The target is GrxC, a glutaredoxin-related protein from an uncultured Caudovirales phage.

Target sequence: MTYTIYGRSGCQPCQQAKALLESKGEEFKYMDVLDLPKEELGDFLSKGFKTVPQIFWEETHIGGLDALKQRINKEI

Starting nanobody, numbered sequentially along the chain: QVQLVESGGGLVQAGGSLRLSCAASGFTLSDKYVHWYRQAPGKEREWVAAILVIYGITHYADSVKGRFTISRDNAKNTVYLQMNSLKPEDTAVYYCNVGEPLPPPGSPEYWGQGTQVTVSS

Structure prediction before any mutation:
């Protein structure tokens, strides 16, 4: 069971999301959205995502950095 | 100097067509994410369509699918919105919006001044 962070270079909230998961010992994948295959990027955009980071738990969309912080704080 | 200029608006009868243009100067659209929005008087601004210009990936709001087509001409540094089968409900000021693709929240974006589209019954 793992998180996935969709981010991009130059994204401070993306780095903060990485750091938060690392500090909690959570396993995650980091995907740069600009490196995604065209079809996968198109599918990502079709869901209405306009910003990074976008964070998933397995297949479930959690949201961005603030949503991740709220999720992690609840699990304390 | 960075500018976005919308053009092509006007008065048209229901069932008619218009093509809007969003021309950029001072920067290149080819690596940008371009949106069209519209706002009718007294209503919230509504998203209409988008194109990720580098790949030509397009998306549409359900209310315009099959009637509107977004396209690009990189040589002219311009994005178009072809509007067919126009309805009175399409009456609004149409805005072009340009930003980086999938930026962090609060990243800079640019808006045009808008172009009026009026569809009479």
């Amino acid at each position: 069971m793992t998180y996935t962070i969709y981010g991009r270079s130059g994204c401070q909230p993306c780095q903060q999301a990485k750091a938060l998961l690392e500090s909690k010992g959570e396993e995650f994948k980091y995907m740069d959205v600009l490196d995604l295959p065209k079809e996968e990027l198109g599918d990502f955009l079709s869901k209405g995502f306009k910003t990074v980071p976008q964070i998933f738990w397995e297949e479930t969309h959690i949201g961005g950095l603030d949503a991740l912080k709220q999720r992690i704080n609840k699990e304390i | 100097q960075v500018q976005l200029v919308e053009s092509g608006g006007g008065l048209v009868q229901a069932g008619g067509s218009l093509r809007l243009s969003c021309a950029a100067s001072g920067f290149t659209l080819s690596d940008k994410y371009v949106h069209w929005y519209r706002q009718a008087p007294g209503k919230e601004r509504e998203w209409v369509a988008a194109i990720l210009v580098i790949y030509g990936i397009t998306h549409y709001a359900d209310s315009v699918k099959g009637r509107f087509t977004i396209s690009r001409d990189n040589a002219k540094n311009t994005v178009y919105l072809q509007m067919n089968s126009l309805k009175p409900e399409d009456t609004a000021v149409y805005y072009c919006n340009v930003g980086e693709p999938l930026p962090p929240p609060g990243s800079p974006e640019y808006w045009g001044q808008g172009t009026q589209v009026t569809v009479s019954s």

All structures and binding effects here came from computation rather than measurement.

## Trial 1: H35W/L102F

The binder's H35, in CDR1, had no steady contact, while L102, in CDR3, lay against target V33, F44, L45, F49, K50 and T51. Note that H35W/L102F weakened predicted affinity. No reliable pose emerged, so neither enlargement could be blamed individually, and the starting design remained the baseline.

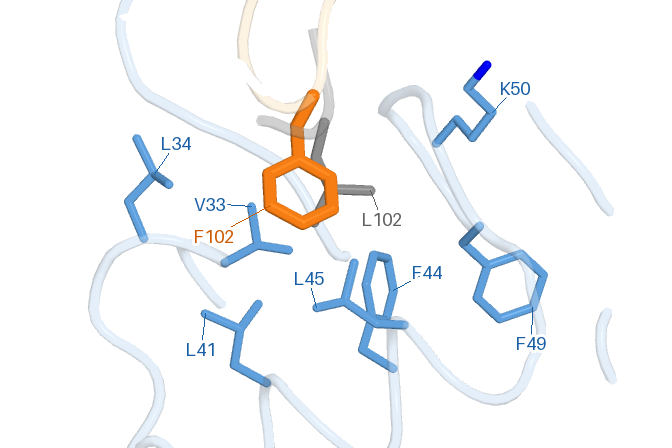
L102F beside target V33, F44 and L45, with the old side chain gray, the new one orange and target residues blue. Each close-up shows one of several predicted models, with close polar atoms joined by dashes; only those that persist from model to model count as bonds in the text.

## Trial 2: P103G/P108D

In CDR3, P103 formed a backbone-to-backbone hydrogen bond with target V52, and P108 had no lasting contact. In the calculation, P103G/P108D appeared to compromise binding. The pose was uncertain and the edits were dropped. Removing two prolines may have loosened the loop.

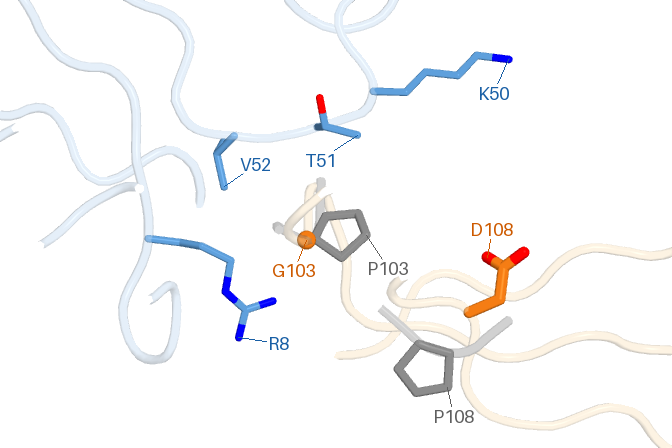
P103G/P108D with target R8, K50, T51 and V52.

## Trial 3: Y55R/L102F

Y55, in CDR2, touched target K38 and L41 and hydrogen-bonded to K38 through its backbone. L102 occupied the largely hydrophobic patch around target V33, F44 and L45. The predicted consequence of Y55R/L102F was stronger binding, and this became the baseline.

R55 only grazed target L34, while F102 met target V33, L41, F44, L45 and K50. The binder's H59 gained contacts as its L52 lost them. An aromatic ring plausibly suited the patch, although the edits' contributions could not be separated.

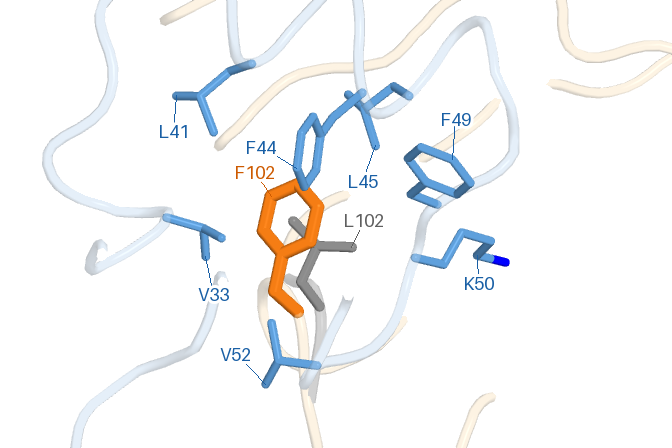
L102F among target V33, L41, F44 and L45.

## Trial 4: Y33W/E109R

Y33, in CDR1, rested on target L45, and E109, in CDR3, formed a salt bridge with target K50. As a result of Y33W/E109R, predicted affinity fell, and the baseline stood. The model gave no trustworthy pose, but arginine would be expected to repel the lysine that glutamate had attracted.

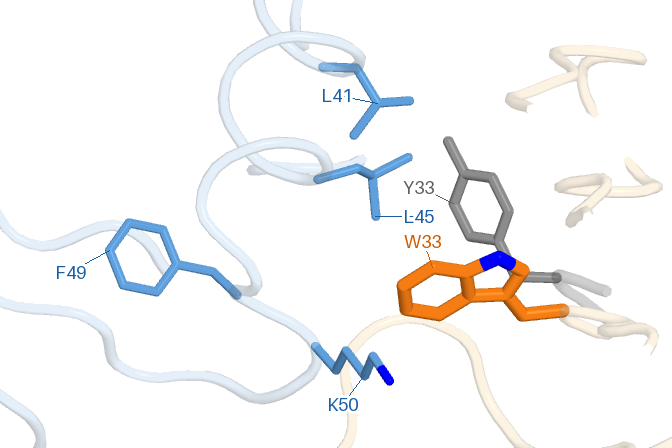
Y33W near target L45, F49 and K50.

## Trial 5: E100I

E100, in CDR3, had formed a salt bridge with target R8 in the starting design but had no steady contact in the baseline. E100I weakened modelled affinity and was discarded. I100 merely brushed target R8, and the binder's P101 gained target L34. Losing a negative charge near the arginine may have mattered, though the contacts did not explain the decline.

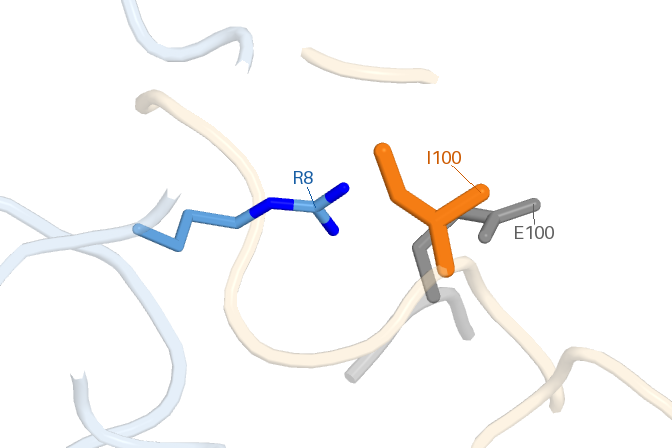
E100I beside target R8.

## Trial 6: P103E/P104I

The binder's P103 held the backbone bond to target V52, and P104 sat against target P13. By the calculation, P103E/P104I appeared to compromise binding severely, and the baseline stayed. No dependable pose was found. Proline restricts the backbone, so this pair may have held the loop in shape to meet target V52.

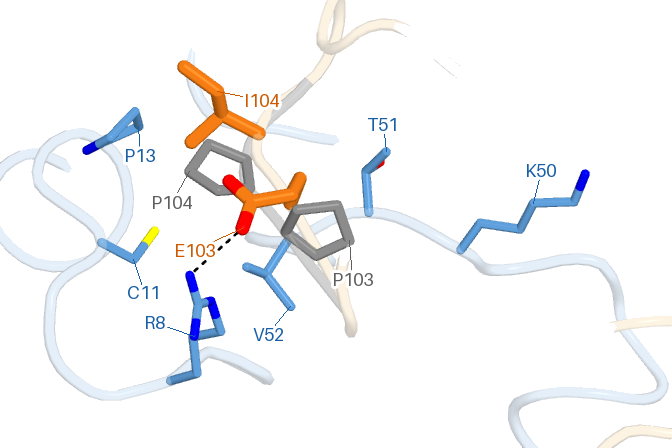
P103E/P104I near target C11, P13 and V52.

## Trial 7: P101W/P104H

The backbone of the binder's P101 hydrogen-bonded to target R8, while P104 touched target P13. The computed consequence of P101W/P104H was much weaker binding, so neither edit was kept. The complex could not be placed reliably. Again, lost rigidity or added bulk in CDR3 was a plausible cause.

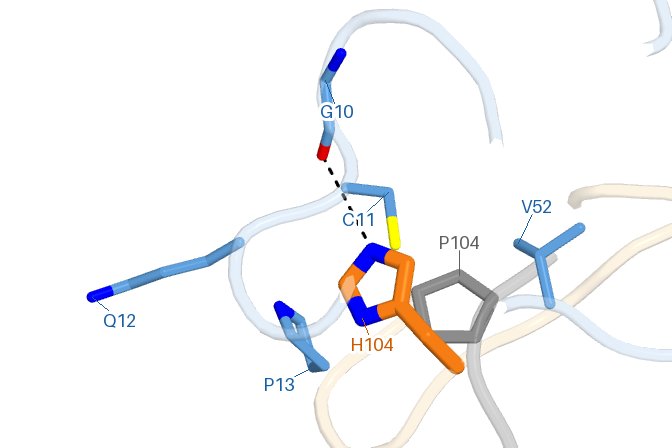
P104H near target C11, Q12 and P13.

## Trial 8: I57Y/H59Q/P103L

In CDR2, I57 touched target K38, and H59 lay along target K38, L41, G42 and L45, hydrogen-bonding to the G42 backbone. P103 supplied the bond to target V52. With I57Y/H59Q/P103L, predicted affinity was reduced, and the baseline held. Three simultaneous edits and an uncertain pose left the cause unresolved.

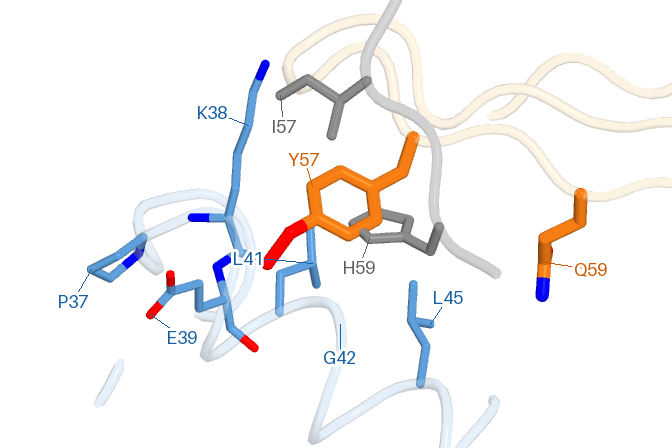
I57Y/H59Q against target K38, L41, G42 and L45.

## Trial 9: H59G

The binder's H59 leaned on the target helix from K38 to L45 and bonded to its backbone at G42. Note that H59G greatly improved predicted affinity, giving a new baseline.

G59 only skimmed target G42, L45 and S46. Elsewhere, the binder's Y33 gained a hydrogen bond to the backbone of target F49, and both Y33 and framework Y37 settled against target K50, which F102 released. Removing the side chain probably let the binder seat better against the helix. A residue with many contacts can still be in the way.

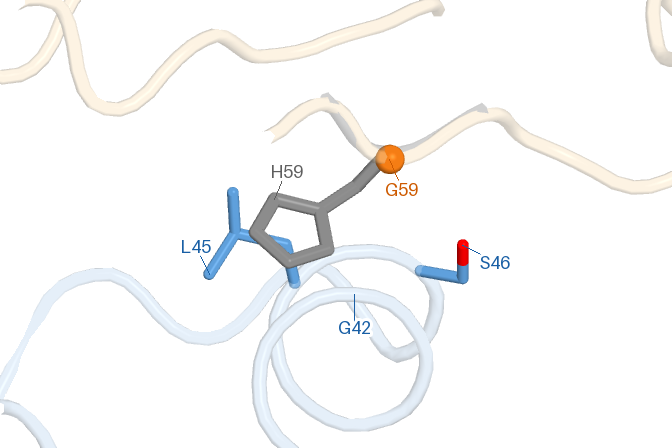
H59G with target G42, L45 and S46, the old binder laid onto the new pose.

## Trial 10: I57V/F102P

The binder's I57 touched target K38 and L41, while F102 now contacted target R8, V33, L34, F44, L45 and V52. In the model, I57V/F102P appeared to boost binding, and both edits were carried forward.

V57 added target L45, and P102 touched target R8, V33, T51 and V52. The binder's R55 gained a hydrogen bond to the backbone of target L36, although its Y37 and N97 lost theirs to target K50. A closer CDR2 fit or a stiffer CDR3 may have outweighed the lost ring.

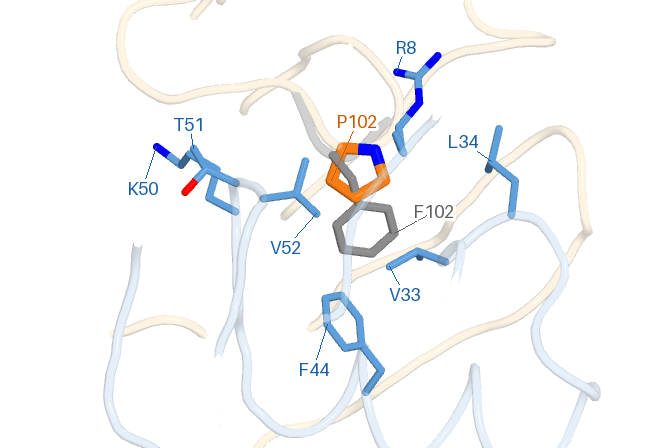
F102P near target R8, V33, T51 and V52.

## Trial 11: H35W/P102F/E109D

The binder's H35 touched target K50, E109 formed a salt bridge with that lysine, and P102 lay by target R8, V33, T51 and V52. The predicted consequence of H35W/P102F/E109D was weaker binding, leaving the baseline unchanged.

W35 covered target G48, F49 and K50, F102 returned to the hydrophobic patch, and D109 kept the salt bridge. The binder's Y37, L52 and P104 each lost a contact, but the contacts gave no clear explanation.

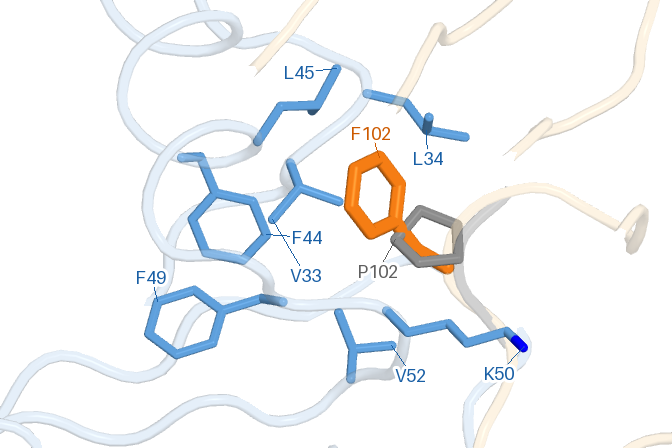
P102F among target V33, L34, F44 and L45.

## Trial 12: Y33V/L52F/E109L

The binder's Y33 touched target L45 and K50 and bonded to the F49 backbone. L52, in CDR2, met target L34 and L41, and E109 paired with target K50. As a result of Y33V/L52F/E109L, modelled affinity dropped sharply, and the edits were rejected. No credible pose remained. Leucine could not preserve the salt bridge, and F52 may have been too bulky.

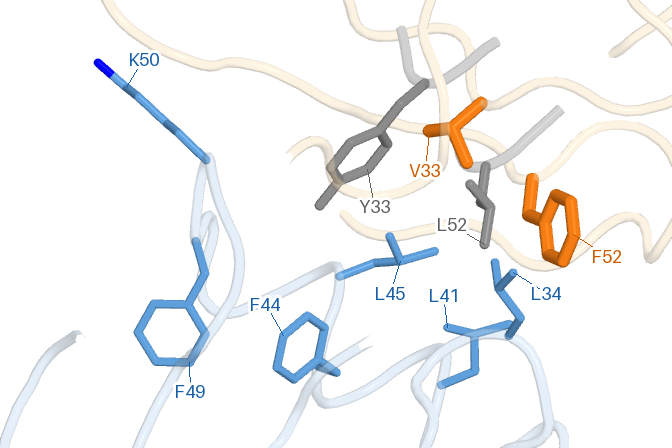
Y33V/L52F near target L34, L41, L45 and F49.

## Trial 13: Y33I/L52F/G59S

The binder's Y33 again lay by target L45, F49 and K50, and L52 by target L34 and L41. G59 lightly touched the target helix. Y33I/L52F/G59S greatly weakened predicted affinity, and the baseline stood. The pose was again unreliable. Sharing L52F with the previous trial made that edit a suspect, though both trials also removed Y33.

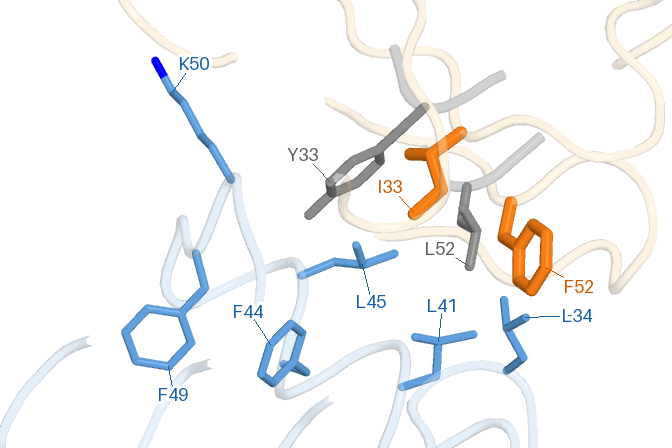
Y33I/L52F near target L34, L41, L45 and F49.

## Trial 14: Y33T/H35W/P102F

The binder's Y33 contacted target L45, F49 and K50, H35 touched target K50, and P102 sat by target R8, V33, T51 and V52. According to the calculation, Y33T/H35W/P102F appeared to boost binding, and it became the baseline.

T33 made no steady contact, but W35 spread over target L45, G48, F49 and K50. F102 engaged target V33, L34, L41, F44, L45 and V52, and the binder's Y37 and N97 regained their hydrogen bonds to target K50. In trials 1 and 11, W35 and F102 had accompanied Y33, so shrinking position 33 may have made room for the rings. Trial 11 also carried E109D, however, which left the comparison imperfect.

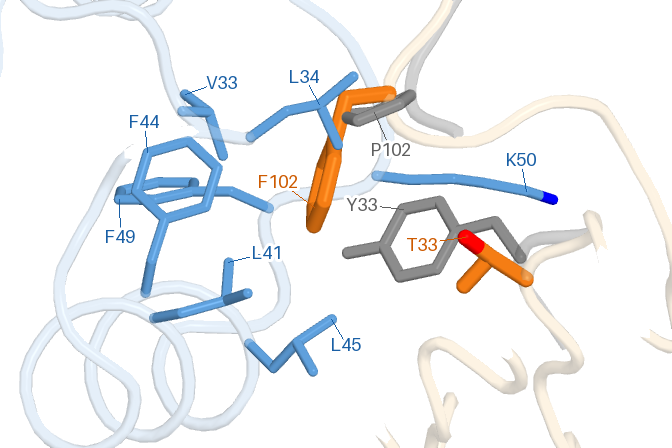
Y33T/P102F with target V33, F44, L45 and F49.

## Trial 15: T58I/N97L

T58, in CDR2, grazed target G42, L45 and S46, while N97, in CDR3, hydrogen-bonded to target K50. The computed consequence of T58I/N97L was far weaker binding, so the baseline was retained.

I58 made the same light contacts. L97 touched target K50 without a hydrogen bond, and the binder's Y37 lost its bond too. Depriving the charged lysine of two polar partners was the likelier cause.

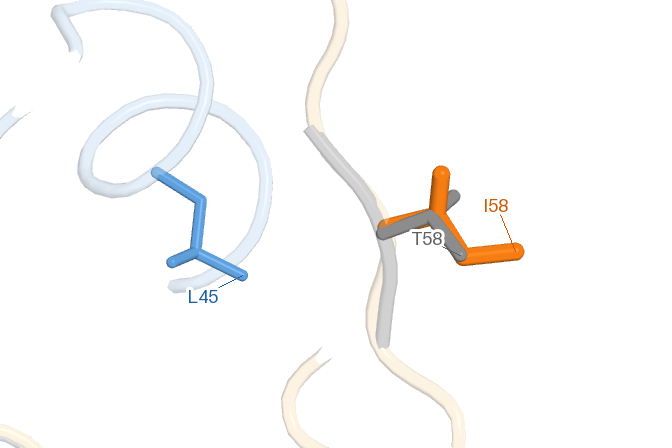
T58I beside target L45.

## Trial 16: G59A/P105L

The binder's G59 skimmed target G42, L45 and S46, and P105, in CDR3, rested on target T51. With G59A/P105L, much predicted affinity was lost, and neither edit was kept.

A59 pressed against target L45 and S46, while the backbone of framework Y60 lost its hydrogen bond to target S46. L105 only brushed target T51 and V52. Even a methyl group at 59 may have been too much, though losing the proline could also have contributed.

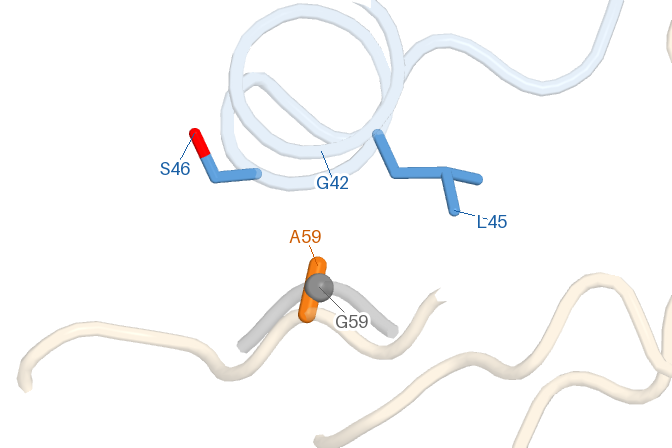
G59A against target G42, L45 and S46.

## Trial 17: L52I/E109Q

The binder's L52 made only light contact with target L34, L41 and L45, and E109 held the salt bridge to target K50. Note that L52I/E109Q weakened predicted affinity and was set aside.

I52 sat more firmly against target L41 and L45, but the binder's R55 lost target L41, and Q109 offered target K50 only a hydrogen bond. The extra packing probably did not repay the lost charge pairing.

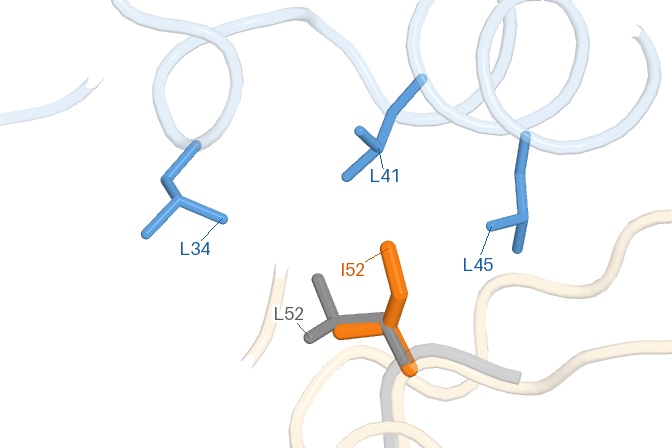
L52I near target L34, L41 and L45.

## What the target wants

The best design came from trial 14 and differed from the start by Y33T/H35W/Y55R/I57V/H59G/L102F. Its predicted binding was far stronger, and its interface was modelled with confidence.

Final sequence: QVQLVESGGGLVQAGGSLRLSCAASGFTLSDKTVWWYRQAPGKEREWVAAILVIRGVTGYADSVKGRFTISRDNAKNTVYLQMNSLKPEDTAVYYCNVGEPFPPPGSPEYWGQGTQVTVSS

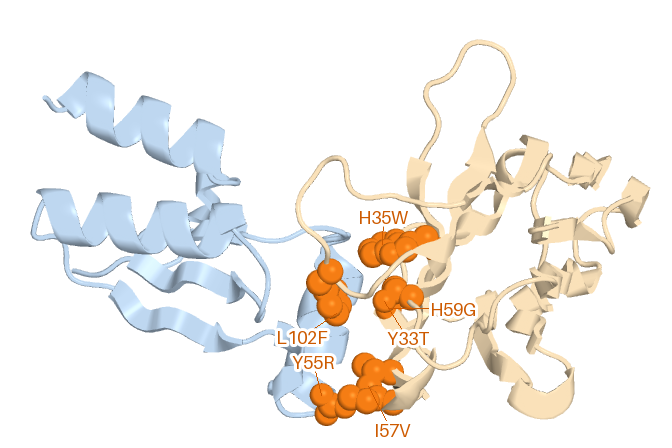
The whole final complex, with the target pale blue, the binder pale orange and side chains that differ from the start as orange spheres.

The predictions favored hydrophobic cover for the target's V33, L34, L41, F44 and L45. Phenylalanine at binder position 102 supplied most of it, although proline also served in one combination. Tryptophan at 35 reached target L45 and the G48 to K50 loop, and was favored only alongside the small T33.

Along the target helix, the predictions favored little bulk: valine at 57 and, above all, glycine at 59, the only gain traced to a single edit. The binder's R55 added hydrogen bonds to the backbone of target L34 and L36.

Around target K50, the favored partners were polar and acidic, namely the binder's Y37, N97 and E109. In CDR3, prolines 101, 103, 104 and 105 met target R8, V52, C11 and P13, and T51, respectively, and every trial replacing any of them fared worse.

The predictions argued against replacing those prolines, restoring a side chain at 59, placing phenylalanine at 52, or removing the negative charge at 100 or 109. Apart from E100I, those warnings rested on combined edits and were correspondingly less certain.